Researcher: A tyrosine in one of the target's loops is surrounded by residues from all three CDRs of our nanobody. The target is a transposase IS30-like HTH domain-containing protein from a marine sediment metagenome.

Target sequence: MCHKEKNFLEMKVIIKSEIDEENVNEYINRYLKSRYLKKEDLKRREHTKQKEDLIQQLKKRSNLSKRKIAILIGVNRETVRKASKEPSP

Starting nanobody: EVQLQASGGGLVQAGGSLRLSCAASGSSAKRISSAWYRQSPGKERELVAKSAGGITSYADSVKGRFTISNDAAKNTVDLQMNSLKPEDTAVYYCNAVYLVDEYAIFPFKEVWGQGTQVTVSS

Structure prediction before any mutation:
């Protein structure tokens, strides 16, 4: 598979590899580390915006269901549904 | 490749002020977060101040005395340190995270600057 991405697909390389169940935990860990956070910090009220942004990133960049995202982040599905704003870069 | 250079350290009397600067060079990548850490002899490195997603926060020991800020004109991340105490004596390190490939699954690159010594005399 690594040799098929020639030409036109490279011009369309804006289509990212999807975050999936196999890589999502690593993505979450790197996302949090990039902002000087640990998973425990997402329970704190002062980090609500960063938690919402992480949810938005997963909704935008992954094939995971809202239910799976809710379980991974430790929130209810309504919170995942409401996090519809465009994520930060 | 982004490189960070910390400056502004030195010797200051208790009650004085210093301003540390962390200058980036070598890339136009977007900085998404930044922080200052410090390490005293015999202690673990500790987070002093951070800025991510428009939110700043500080270690309890420096709250109200230190301010992290961006200087867009100089393209630096600064730490204004006021009301310095001997216990603030440490090597200070800047850290930043850049978005180097927003289309990759893991687009984040953490960069450290070399330390700058701050010594606060009583």
């Amino acid at each position: 598979m690594c040799h098929k991405e020639k030409n036109f697909l490279e011009m369309k390389v804006i289509i990212k590899s999807e975050i999936d169940e196999e890589n999502v935990n690593e993505y979450i860990n790197r996302y949090l580390k990039s902002r000087y956070l640990k998973k425990e910090d997402l329970k704190r009220r002062e980090h609500t915006k960063q938690k919402e942004d992480l949810i938005q990133q997963l909704k935008k960049r992954s094939n995971l269901s809202k239910r799976k995202i809710a379980i991974l982040i430790g929130v209810n599905r309504e919170t995942v549904r409401k996090a519809s704003k465009e994520p930060s870069p | 490749e982004v490189q960070l250079q910390a400056s502004g350290g030195g010797l200051v009397q208790a009650g004085g002020s210093l301003r540390l600067s962390c200058a980036a060079s070598g890339s136009s990548a977007k900085r998404i977060s930044s922080a200052w850490y410090r390490q005293s002899p015999g202690k673990e490195r500790e987070l002093v101040a951070k800025s991510a997603g428009g939110i700043t926060s500080y270690a309890d020991s420096v709250k109200g005395r230190f301010t992290i800020s961006n200087d867009a004109a100089k393209n630096t991340v600064d730490l204004q340190m006021n009301s310095l105490k001997p216990e603030d004596t440490a090597v200070y390190y800047c850290n930043a995270v850049y978005l180097v490939d927003e289309y990759a699954i893991f687009p984040f690159k953490e960069v450290w600057g070399q330390g700058t010594q701050v010594t606060v005399s009583s």

Modeller: That tyrosine is Y36, with each chain numbered sequentially rather than by an antibody scheme. Binder residues S33, A35, K50 and N95 pack against it, while CDR3 also lies along the target helix bearing Y27 and R30. All structures and binding effects here are computed, not measured.

Researcher: What does S34->K + Y103->D do to the nanobody?

Modeller: It comes out behind in the prediction. Binder S34 in CDR1 has a backbone hydrogen bond to target Y36, and Y103 in CDR3 packs on target I14. The variant has no reliable pose, and either new charge could be responsible.

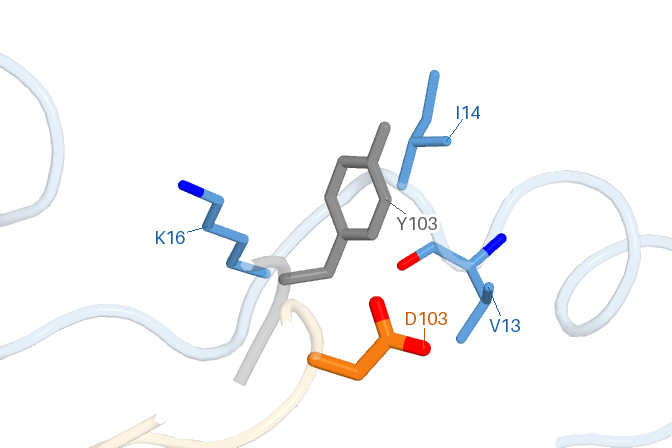
Y103->D overlaid on the earlier pose near target V13, I14 and K16, with the old side chain gray, the new one orange and target residues blue. Only one of the repeated predictions is pictured each time, with dashes for its possible hydrogen bonds; only those that persist from model to model count as bonds in the text.

Researcher: And I32->D, in CDR1?

Modeller: Predicted binding is reduced. I32 only grazes target S34, R35 and P89, and the new placement is uncertain, so contacts explain little. Perhaps the hydrophobic side chain supports the binder's own loop.

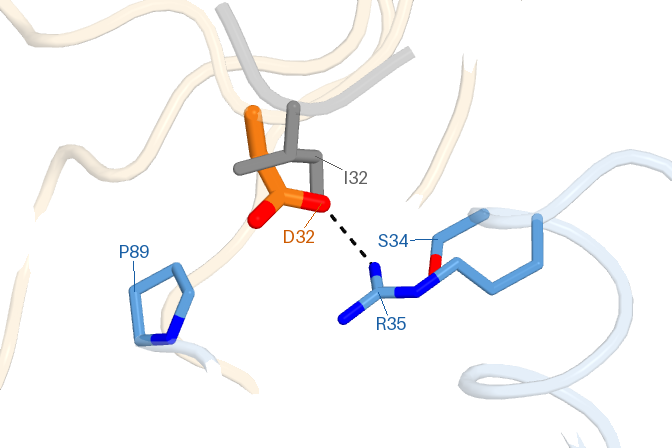
I32->D beside target S34, R35 and P89.

Researcher: What about I105->P, in CDR3?

Modeller: The predicted effect is negative. I105 packs against target S17 and E18, and its backbone hydrogen-bonds to R61. Proline restricts the backbone and lacks an amide hydrogen, which might disturb that arrangement, though its pose is unresolved.

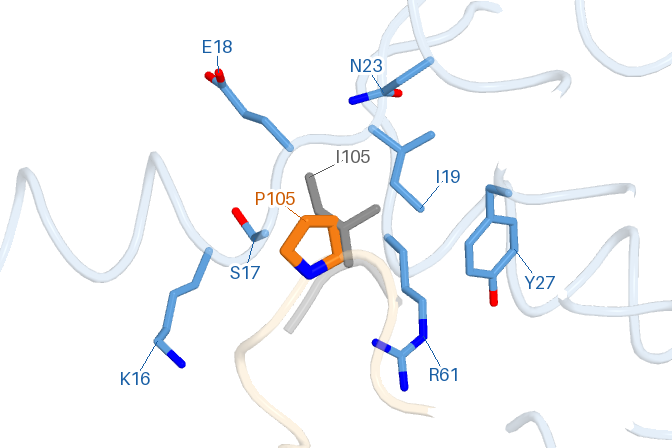
I105->P among target K16, S17, E18, I19, N23, Y27 and R61.

Researcher: How does F106->E fare?

Modeller: It is predicted to impair binding. This CDR3 ring rests on target E26, Y27 and R30, and no dependable pose emerges without it. Glutamate could pair with R30, but it probably sacrifices packing and brings like charge near E26.

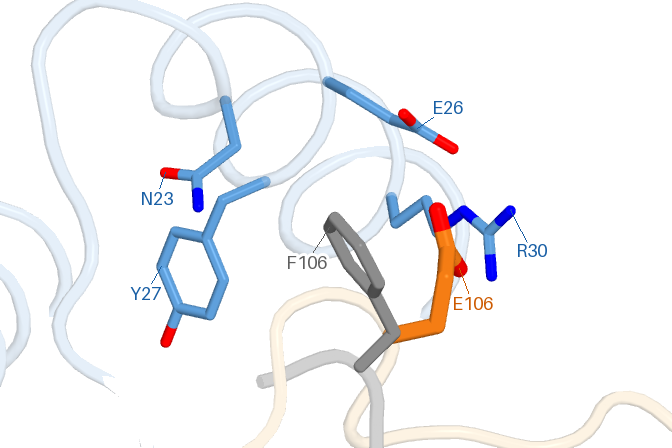
F106->E overlaid on the earlier pose near target E26, Y27 and R30.

Researcher: And S34->M + I55->K?

Modeller: That pair is predicted to be harmful. Binder S34 borders target Y36, while I55 in CDR2 brushes target E46 and Q50. Methionine may crowd its site, but with two swaps and uncertain docking, the cause stays open.

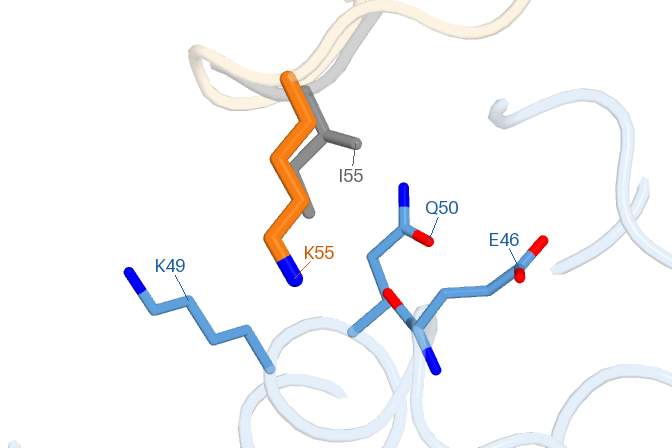
I55->K overlaid on the earlier pose near target E46, K49 and Q50.

Researcher: What happens with A104->P, in CDR3?

Modeller: It comes out ahead in the prediction and becomes the current lead. Proline keeps alanine's backbone hydrogen bond to target R61, while binder I105 loses its packing on target S17. The contacts don't explain the gain; proline may stiffen the loop in a suitable shape.

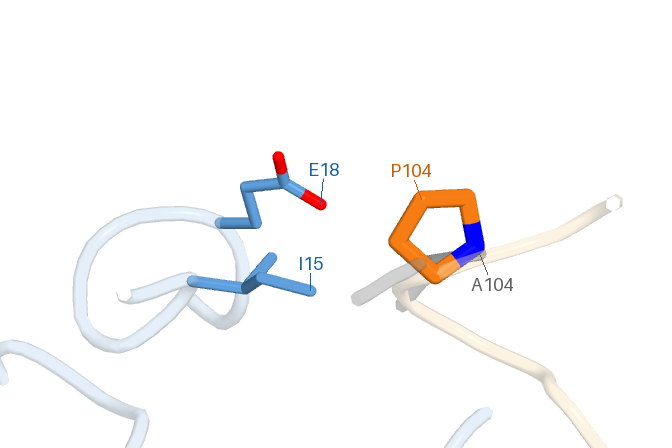
A104->P near target I15 and E18.

Researcher: On that background, what of I55->L + F106->V?

Modeller: Predicted binding is greatly reduced, with no trustworthy pose. I55 has only light contacts, whereas valine probably covers less of target E26, Y27 and R30 than phenylalanine does. Neither swap is isolated, though.

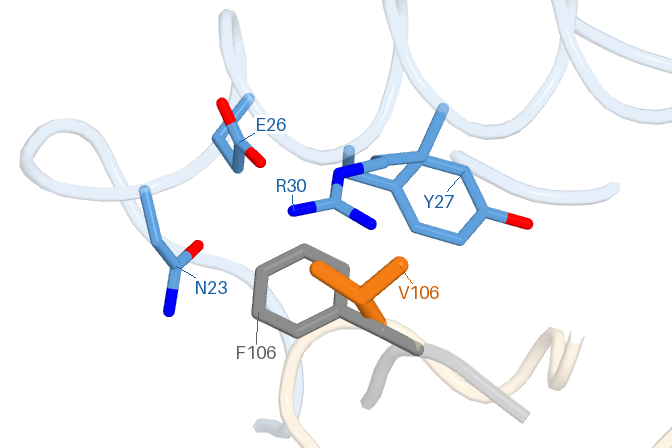
F106->V facing target N23, E26, Y27 and R30.

Researcher: What does A52->Y do in CDR2?

Modeller: It comes out behind in the prediction. A52 packs on target R35 and makes a backbone hydrogen bond to Q50. The tyrosine variant cannot be placed with confidence; its ring may be too large there.

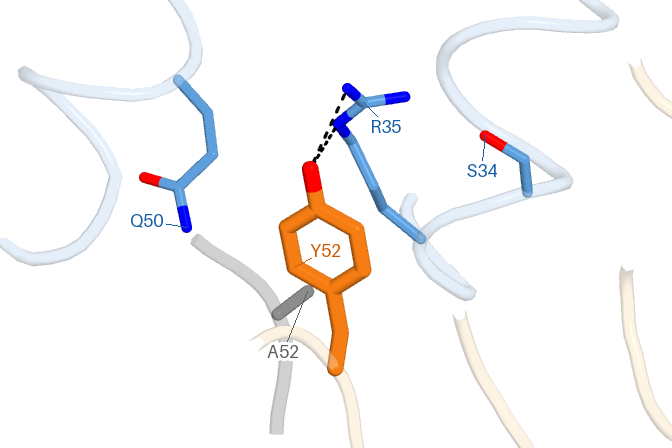
A52->Y beside target S34, R35 and Q50.

Researcher: How about S34->G + N95->K?

Modeller: The predicted effect is strongly negative. In the current lead, binder S34 hardly meets target Y36, but N95 in CDR3 packs on it and makes two hydrogen bonds. Lysine may spoil that fit, or glycine may loosen CDR1; the pose is too uncertain to tell.

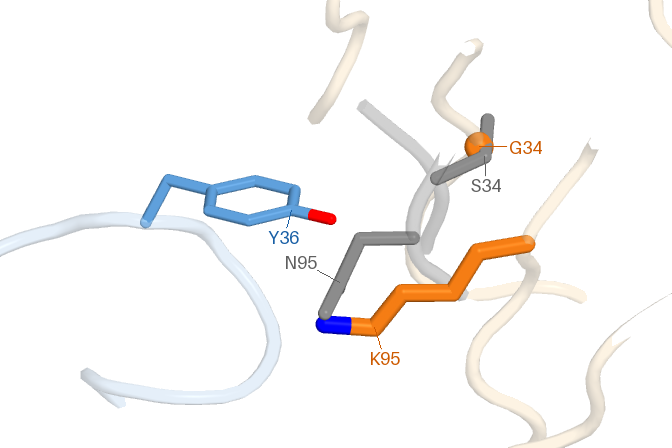
N95->K and S34->G around target Y36.

Researcher: And A35->D + F106->R?

Modeller: They are predicted to impair binding severely, and the docking is unresolved. Binder A35 in CDR1 packs and hydrogen-bonds with target Y36, where a charge may be costly to bury. Arginine replacing F106 could also repel target R30.

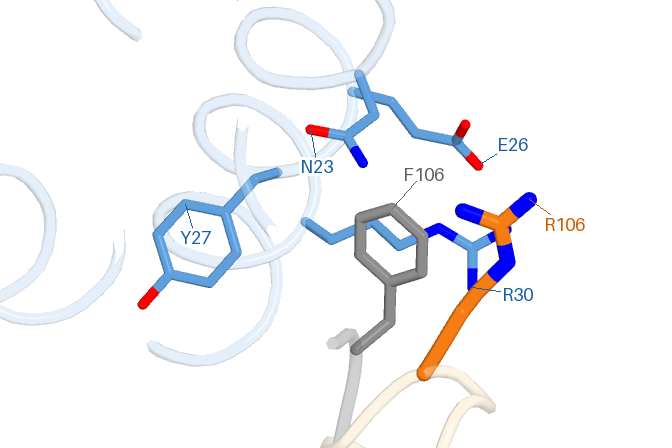
F106->R overlaid on the earlier pose near target E26, Y27 and R30.

Researcher: What about I32->S + F106->W?

Modeller: This variant comes out far behind in the prediction, without a credible pose. Tryptophan is aromatic but may be too bulky against target E26, Y27 and R30. Serine also removes the hydrophobic I32 from beside target S34 and R35, so either could matter.

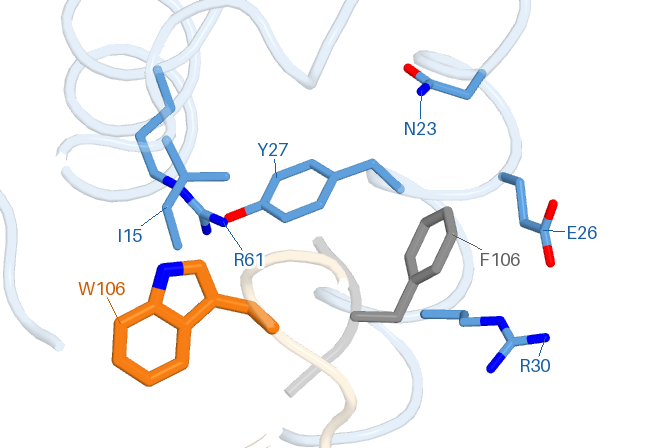
F106->W overlaid on the earlier pose near target E26, Y27, R30 and R61.

Researcher: How does I105->Y + F108->T do?

Modeller: Predicted binding is sharply reduced. I105 leans on target E18, and F108, also in CDR3, spans target Y27, R30, Y31 and S34. The new contacts are unclear, but threonine is unlikely to fill that space, and tyrosine may crowd its own.

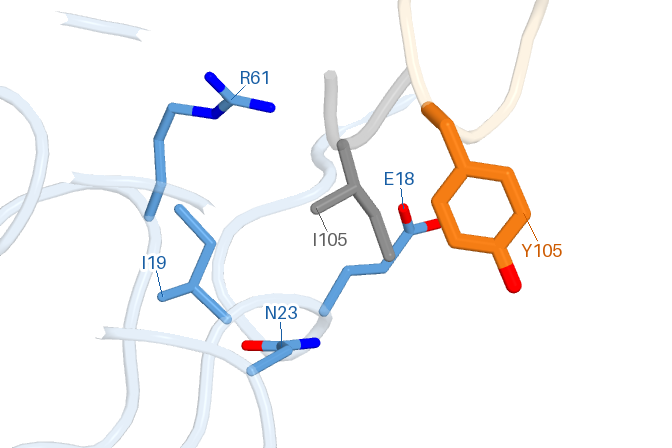
I105->Y overlaid on the earlier pose near target E18, I19, N23 and R61.

Researcher: And K50->W + F108->Y?

Modeller: Together they are predicted to be very harmful, leaving the placement in doubt. K50 in CDR2 packs on target Y36 and hydrogen-bonds to its backbone, which tryptophan probably cannot reproduce. The hydroxyl added to F108 might also fit poorly against the target helix.

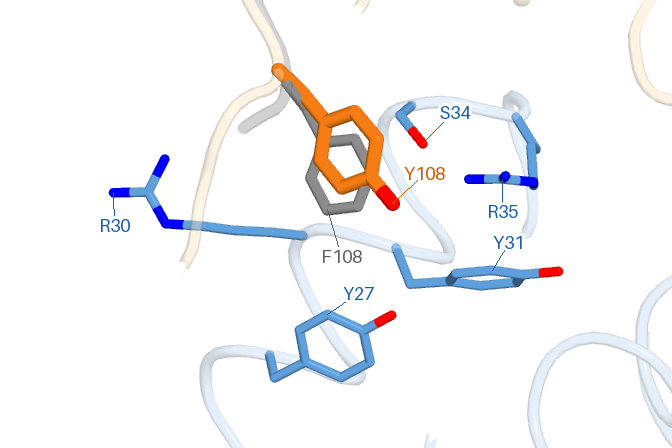
F108->Y among target Y27, R30, Y31, S34 and R35.

Researcher: What comes of S33->G + I55->T?

Modeller: The predicted effect is negative. Binder S33 hydrogen-bonds to the backbone of target S34 and packs on Y36; glycine merely grazes Y36. Binder A35 loses its hydrogen bond to Y36, although A52 gains packing there. T55 just brushes target Q50. A looser hold on Y36 is the likely cost.

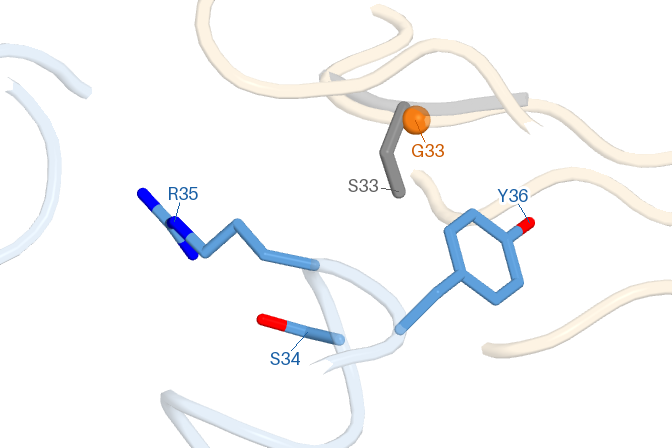
S33->G beside target S34, R35 and Y36.

Researcher: What about S34->N + G53->Y?

Modeller: It comes out well behind in the prediction. Binder S34 and CDR2's G53 only skim target Y36 and Q50, respectively. Both swaps add bulk and may cause crowding, but there is no firm pose to show it.

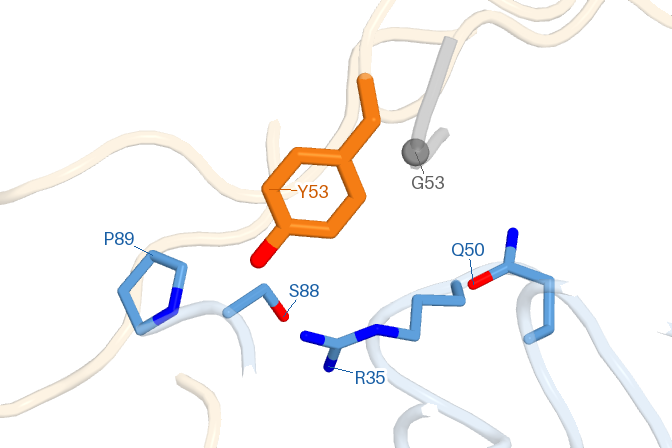
G53->Y overlaid on the earlier pose near target R35, Q50, S88 and P89.

Researcher: And I55->V + F106->L?

Modeller: Predicted binding is reduced, and the geometry is uncertain. Valine trims a side chain at the margin, while leucine offers target E26, Y27 and R30 no flat ring. That ring may matter, though the swaps cannot be separated.

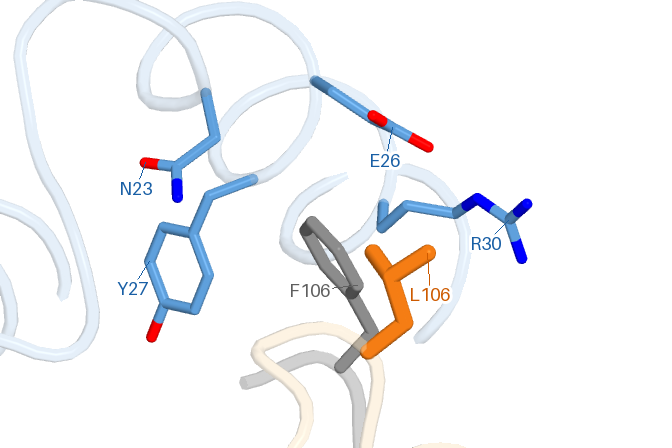
F106->L facing target N23, E26, Y27 and R30.

Researcher: How does S34->A + G53->D fare?

Modeller: It is predicted to improve binding and becomes the current lead. Where glycine only skimmed target Q50, D53 packs against it, hydrogen-bonds to it and forms a salt bridge with target R35. Binder I55 now packs on target H47. A34, like the serine, scarcely meets target Y36. The contacts point to aspartate, but neither swap appears alone.

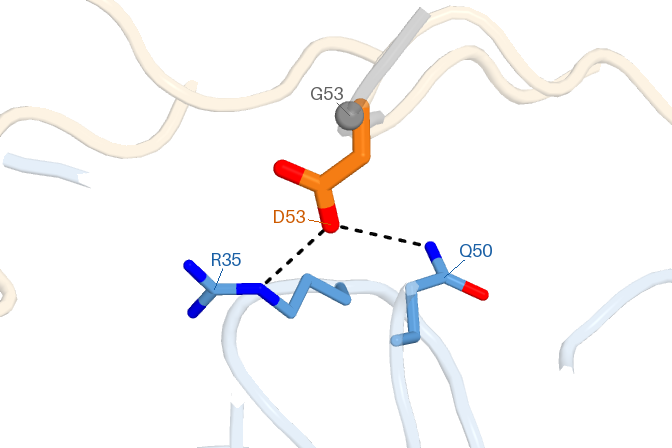
G53->D beside target R35 and Q50.

Researcher: What of I55->T + P104->L?

Modeller: The pair is predicted to be harmless, with binding about unchanged, so the current lead stays. Threonine gives up packing on target H47 and only brushes Q50. Leucine keeps the backbone hydrogen bond to target R61, and binder Y37 gains packing on target Y36. Small gains and losses may cancel.

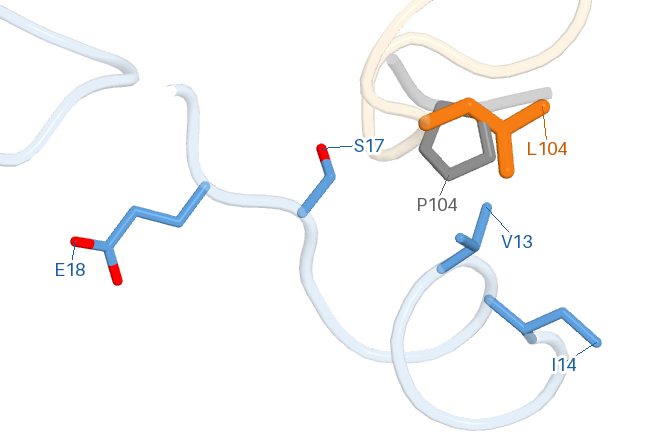
P104->L near target V13, I14, S17 and E18.

Researcher: And V97->Y, in CDR3?

Modeller: Predicted binding is improved, and the swap is kept. Valine packs only on target S34, whereas tyrosine reaches K33, S34 and Y36. The larger ring apparently fills available space between the helix and the loop.

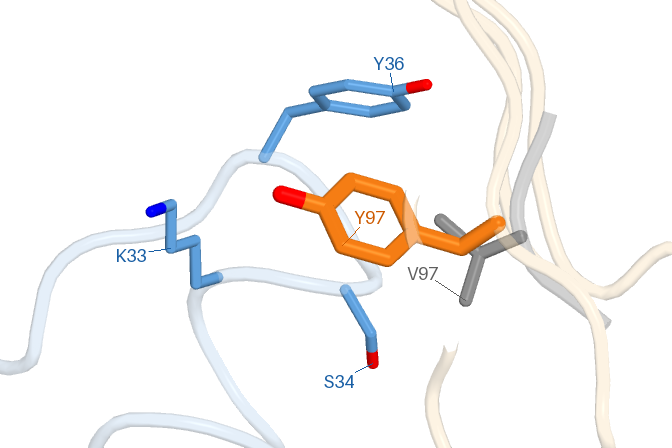
V97->Y against target K33, S34 and Y36.

Researcher: Which design is best overall?

Modeller: That one, carrying S34->A + G53->D + V97->Y + A104->P. It comes out far ahead of the start in the prediction, with a moderately confident interface.

Final nanobody: EVQLQASGGGLVQAGGSLRLSCAASGSSAKRISAAWYRQSPGKERELVAKSADGITSYADSVKGRFTISNDAAKNTVDLQMNSLKPEDTAVYYCNAYYLVDEYPIFPFKEVWGQGTQVTVSS

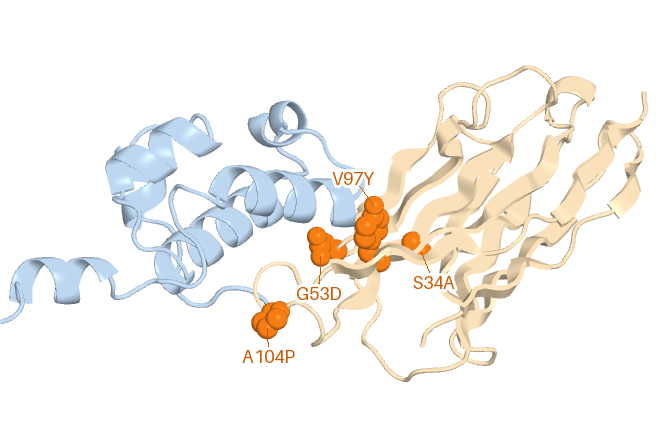
The final complex, with the target pale blue, the binder pale orange and side chains that differ from the start as orange spheres.

Researcher: So what does this target want from a binder?

Modeller: The predictions favor enclosing target Y36 with small binder residues S33 and A35, hydrogen-bonding side chains at K50 and N95, and a ring at Y97. Along the target helix from E26 to S34, they favor phenylalanines at binder 106 and 108, with I105 against target E18. Near target R35 and Q50, they favor a small residue at binder 52 and an acidic one at 53. Proline at 104 is predicted to be helpful, though it may be replaceable.

They argue against aspartate at binder 32, tyrosine at 52, proline at 105 and glutamate at 106. Every other replacement of F106 or F108 also comes out behind in the prediction, but always with a second swap, so the case for keeping those exact rings is less direct.